Engineer: The target is a CDI immunity protein domain-containing protein from Photorhabdus: MNKEQISWLMTTKDYLYQDHGRDLYDVIYATLSEDKMSYKLFLKMASEGHGFSPSEGFSYALDQDWDIPEEFNEVTFFLGEYESLSISPNHFVQLMQYITDAYIQAYPNDKASVELYMEQLRERYP

The starting minibinder is: SLEKKIEEKIKELKVARKTLKSPKMRVQYKKRINFLDGQLVNGNSDPSWIYQLLLRYKKVILAEQ

In silico complex, binder last:
């Protein structure tokens, strides 16, 4: 995906970097810039509790990634052999809403789909 | 070969993961193993579990068209 197709995401960087969303931004940026999947699919996977790994040793985890999903209590980002910073599931949902709002402005035809996925995500992590 | 090196790394990670007690560390190793499995299946394009999820989503999307 070229830089113009992801320029909408780049508008979110400063906010995310200042609000404990640096690792989330970096995971999404790597995913989209390397054409691993679309933002819509990334969000759908998150709404179903699945994280992603755009490269070896660089990933994040949601509840369905855990051996025991019921023990999930934080969204954790992994860099190499040690964890980076974790954020609460509620804060993760807030950051994803911010990113999704930027996505909708760039791709208004996808609004209904991504709003549905955001509602599902909010229901998963209230 | 590269495939052999990847397979040996997967085996190493699986052995190490069996003794991990931290749930987060077990998840971290699971995601590394799944990523490397994906490289074997896709010839280094996508992780194995992501590839399987993408196939499921692609199948669902095609069925909804």
């Amino acid at each position: 995906m070229n830089k113009e197709q992801i320029s909408w995401l780049m508008t979110t960087k400063d906010y995310l970097y200042q609000d404990h969303g640096r690792d989330l931004y970096d995971v999404i940026y790597a995913t989209l810039s390397e054409d691993k999947m679309s933002y819509k699919l990334f969000l759908k996977m998150a709404s179903e509790g699945h994280g992603f790994s755009p490269s070896e040793g660089f990933s994040y985890a949601l509840d369905q990634d855990w051996d025991i999903p019921e023990e999930f209590n934080e969204v954790t980002f992994f860099l190499g052999e040690y964890e980076s910073l974790s954020i609460s599931p509620n804060h993760f949902v807030q950051l994803m809403q911010y990113i999704t709002d930027a996505y909708i402005q760039a791709y208004p035809n996808d609004k209904a789909s991504v709003e549905l996925y955001m509602e599902q995500l909010r229901e998963r992590y209230p | 070969s590269l495939e052999k090196k990847i397979e040996e790394k997967i085996k190493e990670l699986k052995v190490a993961r069996k003794t991990l007690k931290s749930p987060k560390m077990r998840v971290q190793y699971k995601k590394r193993i799944n990523f490397l499995d994906g490289q074997l299946v896709n010839g280094n394009s996508d992780p194995s579990w992501i590839y399987q999820l993408l196939l499921r989503y692609k199948k669902v999307i095609l069925a909804e068209q």

Analyst: All structures and binding changes here are computed predictions, not measurements.

Engineer: Estimate whether S45Y/Y57E, written from here on as S45->Y/Y57->E, in the binder's loop and third helix, improves, impairs, or maintains binding.

Analyst: It likely maintains binding, so the starting design stays the incumbent. Binder S45's backbone hydrogen bond to target K36 disappears, as does Y57's packing against target K44. The pose shifts and binder W49 leaves target M45, so these contacts seem dispensable.

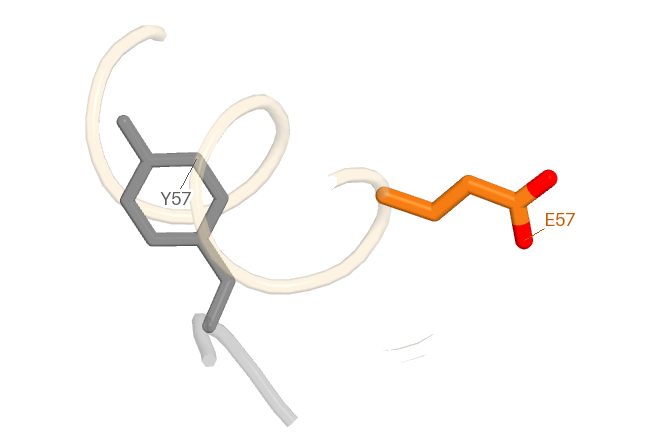
Y57->E, with the old binder overlaid on the new pose, old side chain gray and new orange; target residues, blue elsewhere, are too distant to appear. These views use one predicted model apiece and draw its polar contacts as dashes; some don't hold up in repeat predictions, and the text doesn't count them.

Engineer: Predict which way K30->R/L54->M, in the second and third helices, shifts affinity.

Analyst: Neither way; affinity is likely unchanged, and the incumbent stays. R30 keeps lysine's hydrogen bond to the target's D65 backbone and adds a salt bridge to its D67, without evident benefit. M54 gives up a marginal contact with target L41.

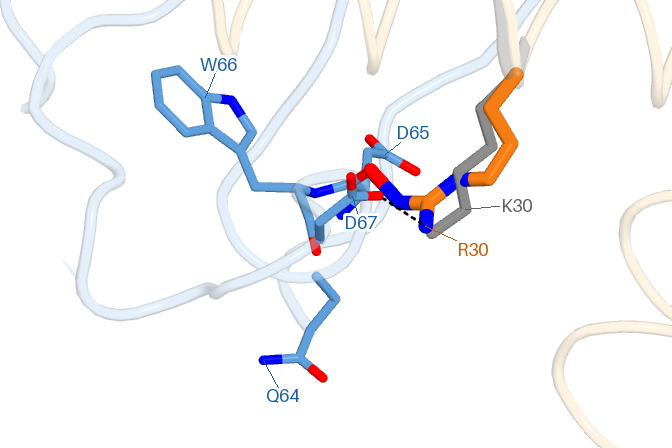
K30->R beside target Q64, D65, W66 and D67.

Engineer: Determine whether V27->P/W49->T, in those same helices, retains, exceeds, or falls short of the incumbent's binding.

Analyst: It is predicted to fall far short, with no reliable pose. V27 normally nestles against target D65, W66 and F78, and W49 against target M45, H50, G51 and F52. Proline may distort the helix, while threonine cannot cover tryptophan's footprint. Either could be responsible.

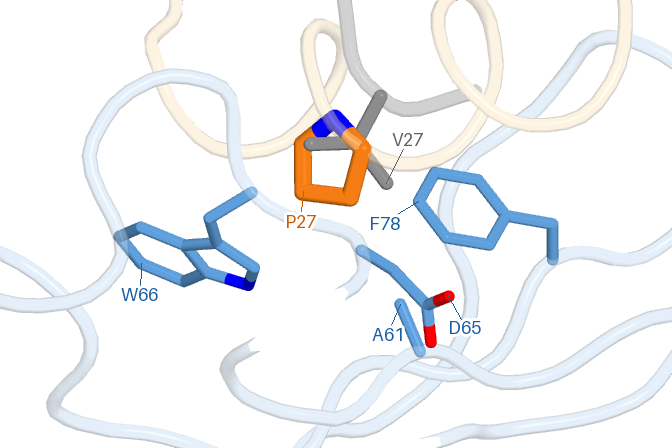
V27->P beside target A61, D65, W66 and F78.

Engineer: Assess whether S45->P/L54->Q, in the loop and third helix, damages binding.

Analyst: It doesn't; modelled binding is stable, though neither swap is kept. The backbone bond to target K36 and the faint contact with target L41 vanish again, suggesting that neither contributes much.

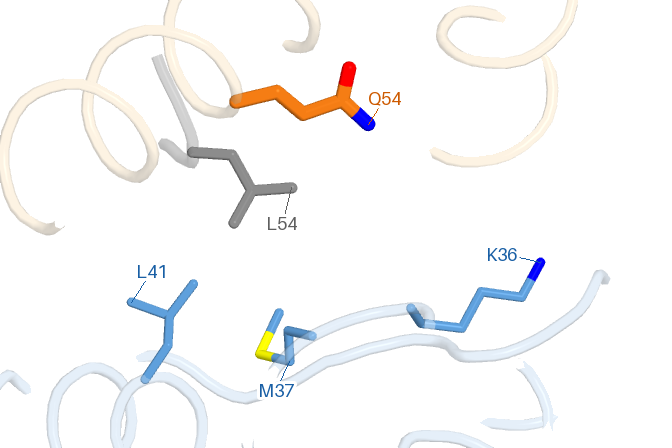
L54->Q beside target K36, M37 and L41.

Engineer: Does R17->K/F35->N/L54->A, one swap per helix, strengthen binding?

Analyst: No, predicted binding gets far weaker, and the binder cannot be placed with confidence. In the incumbent, R17 pairs with target D67 and F35 lies against target S55 and E56. Since position 54 tolerates other swaps, the shorter side chain at 17 and the missing ring at 35 are likelier causes.

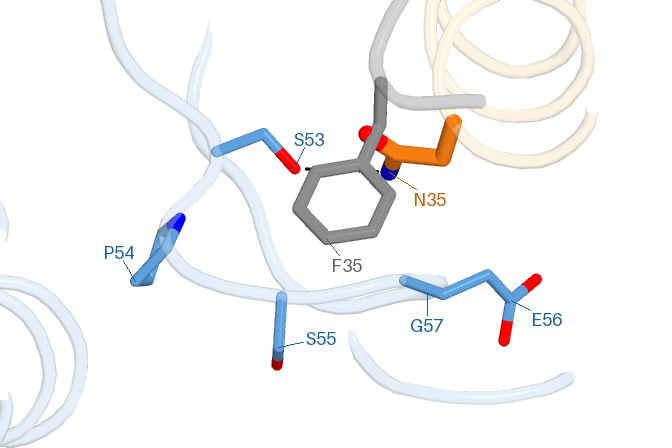
F35->N beside target S53 through G57.

Engineer: Estimate how Q28->M/P47->S, in the second and third helices, affects binding.

Analyst: It likely improves binding, and this becomes the incumbent. M28 keeps glutamine's packing against target F78 and E81 but loses its hydrogen bond to the target's G80 backbone. S47 drops a glancing contact with target S53. The pose shifts, and binder K31 gains packing against target D65. That repositioning may help, but neither swap can be credited alone.

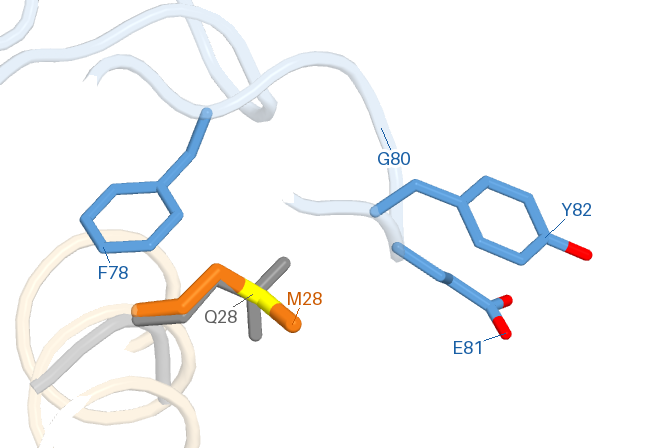
Q28->M beside target F78, G80, E81 and Y82.

Engineer: Predict the direction in which K14->Q/F35->Y/R56->K, again one per helix, moves affinity.

Analyst: Upward; affinity likely rises sharply, and all three carry forward. Y35 adds target S53 to the ring's contacts with S55 and E56. Binder K56 forms a salt bridge to target E81 that arginine lacked, while position 14 stays out of contact.

In the shifted pose, binder K30 packs against target D65, R32 bonds to the target's G80 backbone, and L53 replaces L36 against target E56, though R26 loses target D67. Broader ring contact and the new charge pair are both plausible contributors.

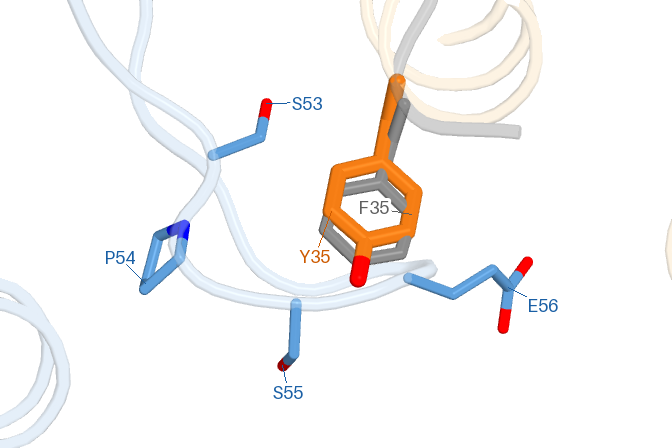
F35->Y beside target S53, P54, S55 and E56.

Engineer: Determine how R17->Q/K24->R, in the first and second helices, compares with this incumbent.

Analyst: Its computed binding falls short. Neutral Q17 reduces the salt bridge with target D67 to a hydrogen bond. R24 keeps target E74 and S86 and adds S84, but loses lysine's bridge to target E83 and its packing against W66 and T76. Weaker charge pairing on this acidic surface may explain the drop.

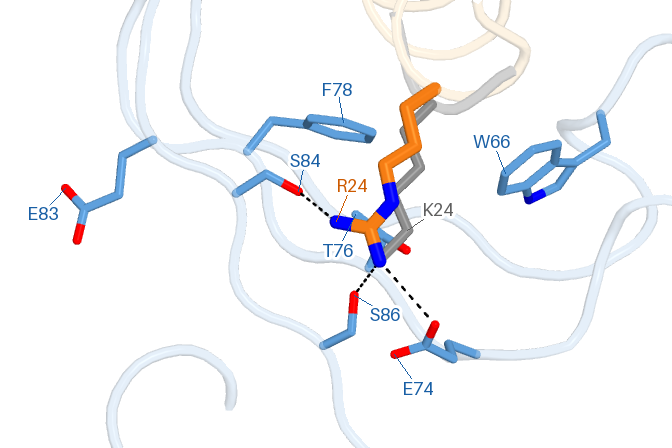
K24->R beside target W66, E74, T76, E83, S84 and S86.

Engineer: Assess whether R26->Q/Y35->R, both in the second helix, damages binding.

Analyst: It does; predicted binding suffers badly, and no dependable pose emerges. Q26 removes a charge that pairs with target E71 in the incumbent. R35 puts a flexible, charged chain where a flat ring covers target S53, S55 and E56, possibly a poor substitute despite the nearby acid.

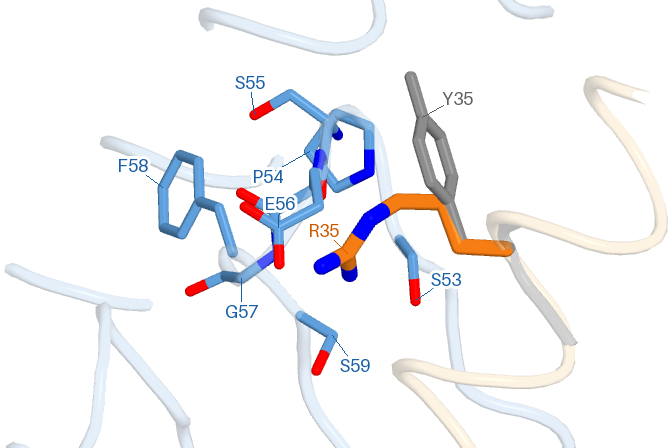
Y35->R, overlaid on the earlier design's pose, beside target S53 through S59.

Engineer: Does Y29->A/Y35->Q, also in the second helix, strengthen binding?

Analyst: No, it is expected to be far weaker, with the pose unresolved. Glutamine removes the ring lying on the target's S53–E56 loop. Binder Y29 has no lasting target contact, but it might support the fold, so the cause remains open.

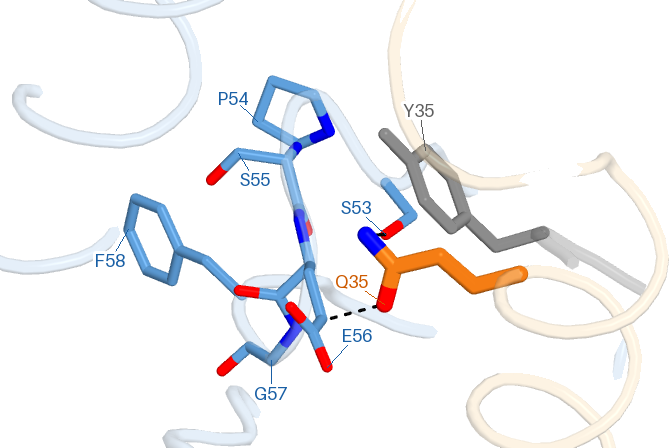
Y35->Q beside target S53 through F58.

Engineer: Estimate whether M28->Q/Q39->E, along the same helix, improves, impairs, or maintains binding.

Analyst: It likely improves binding, giving a new incumbent. The restored Q28 rests against target F78, as methionine does, and position 39 has no stable partner before or after. Binder R32 trades its bond to the target's G80 backbone for packing against target G57. These contacts don't clearly explain the gain.

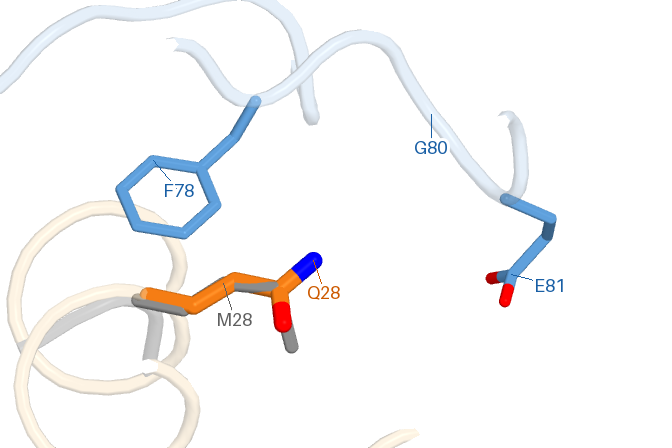
M28->Q beside target F78, G80 and E81.

Engineer: Predict which way R17->N/P23->Y, in the first and second helices, shifts affinity.

Analyst: Downward; affinity likely drops steeply. Y23 keeps proline's contact with target W66 and adds a hydrogen bond to target E74, but short, neutral N17 loses target D67. Although binder R26 picks up that acid, K24 loses target S86, and K30 and K31 stop packing against target D65. The losses apparently outweigh the additions.

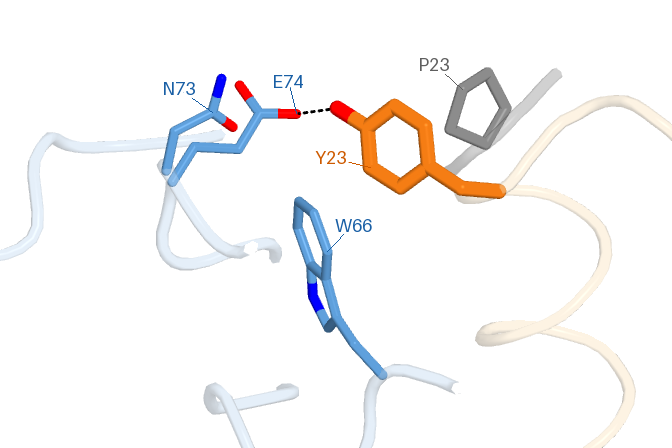
P23->Y beside target W66, N73 and E74.

Engineer: Determine whether V27->I/Y35->H, both in the second helix, retains the incumbent's binding.

Analyst: It falls far short in the prediction, with no trustworthy pose. Isoleucine's extra carbon may crowd valine's seat on target D65, W66 and F78. Alternatively, histidine's smaller, more polar ring may cover the target's S53–E56 loop less well than tyrosine's.

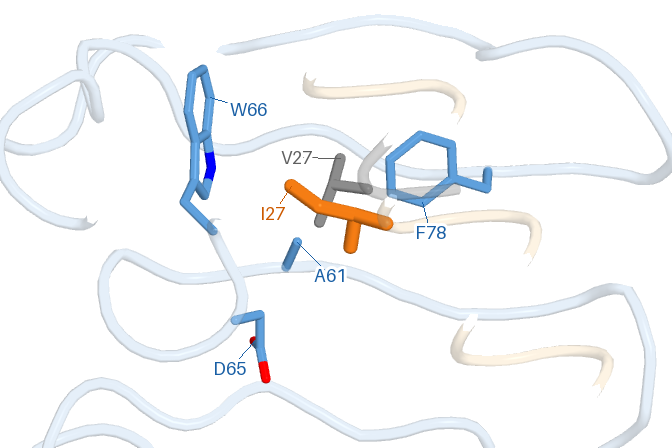
V27->I beside target A61, D65, W66 and F78.

Engineer: Assess whether K24->H/R32->Y, in that helix too, harms binding.

Analyst: It does; modelled binding suffers greatly, and the binder's placement becomes uncertain. In the incumbent, K24 forms a salt bridge with target E74, and R32 with target E56. Two largely uncharged rings probably cannot replace those pairings.

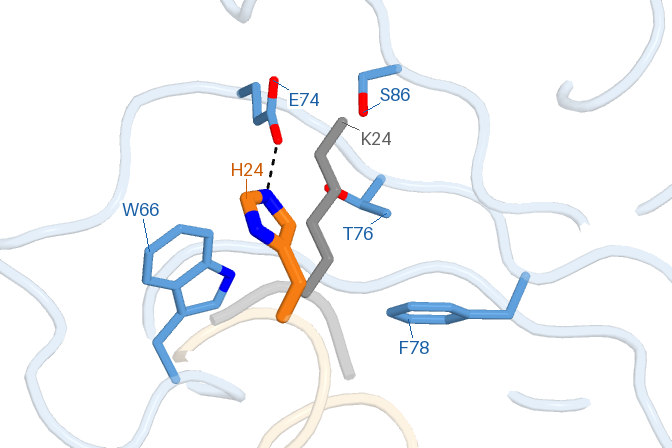
K24->H beside target W66, E74, T76, F78 and S86.

Engineer: Does R17->Y/R32->K, in the first and second helices, strengthen binding?

Analyst: No, predicted binding gets weaker. Y17 touches and hydrogen-bonds to target D67 but cannot pair with its charge. K32 keeps the bridge to target E56 but loses target G57. Binder K30 and K31 also lose packing against target D65, and W49 against target E56, suggesting a generally looser fit.

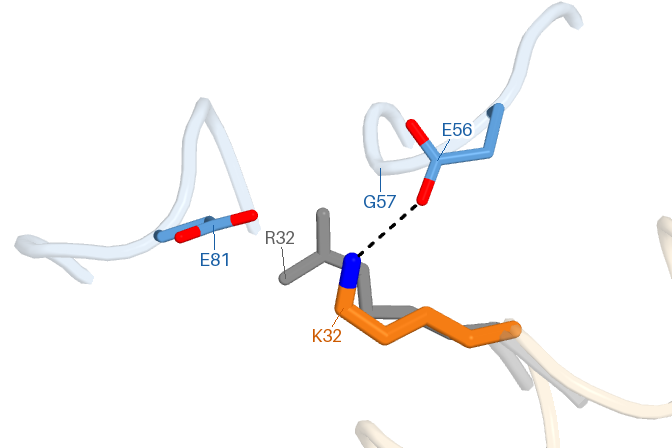
R32->K beside target E56, G57 and E81.

Engineer: Estimate what K31->R/W49->Y, in the second and third helices, does to binding.

Analyst: It likely impairs binding. R31 keeps the bridge to target D65 and reaches target F52, but loses lysine's packing against target Y60 and A61 and its hydrogen bond to the Y60 backbone. Arginine's broader tip may fit poorly there. The smaller Y49 also loses tryptophan's contact with target E56.

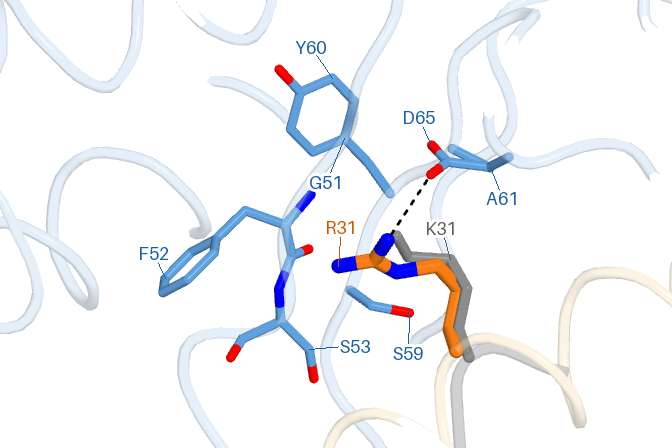
K31->R beside target F52, S59, Y60, A61 and D65.

Engineer: Which design is best overall?

Analyst: The incumbent from the M28->Q/Q39->E step, predicted to bind far better than the start, with a confidently modelled interface. It carries K14->Q/F35->Y/Q39->E/P47->S/R56->K: SLEKKIEEKIKELQVARKTLKSPKMRVQYKKRINYLDGELVNGNSDSSWIYQLLLKYKKVILAEQ

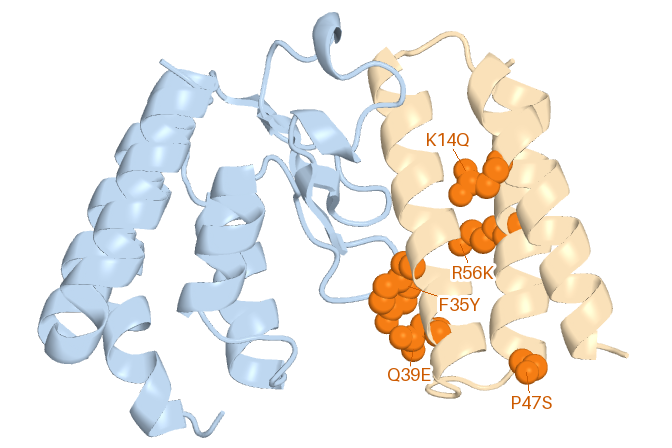
The final complex, target pale blue and binder pale orange, with side chains that differ from the start as orange spheres.

Engineer: What does this target want from a binder?

Analyst: The predictions favor positive side chains, mostly on the second helix, facing the target's acids: R17 and K30 at target D67, K24 at target E74, K31 at target D65, and R32 at target E56. Shape seems to matter too, since the lysines at 24 and 31 make contacts that arginine loses.

They also favor compact V27 against target W66 and F78, and a six-membered aromatic ring at 35, tyrosine in the best design, on the target's S53–E56 loop. Binder W49, L53 and Y57 gather around target E56. Position 28 accepts glutamine or methionine, while 45 and 54 look tolerant.

The predictions discourage neutralizing those positive charges, placing proline or extra bulk at 27, and replacing the ring at 35 with histidine or a flexible polar chain. Because every step combines swaps, each single-position preference remains an inference.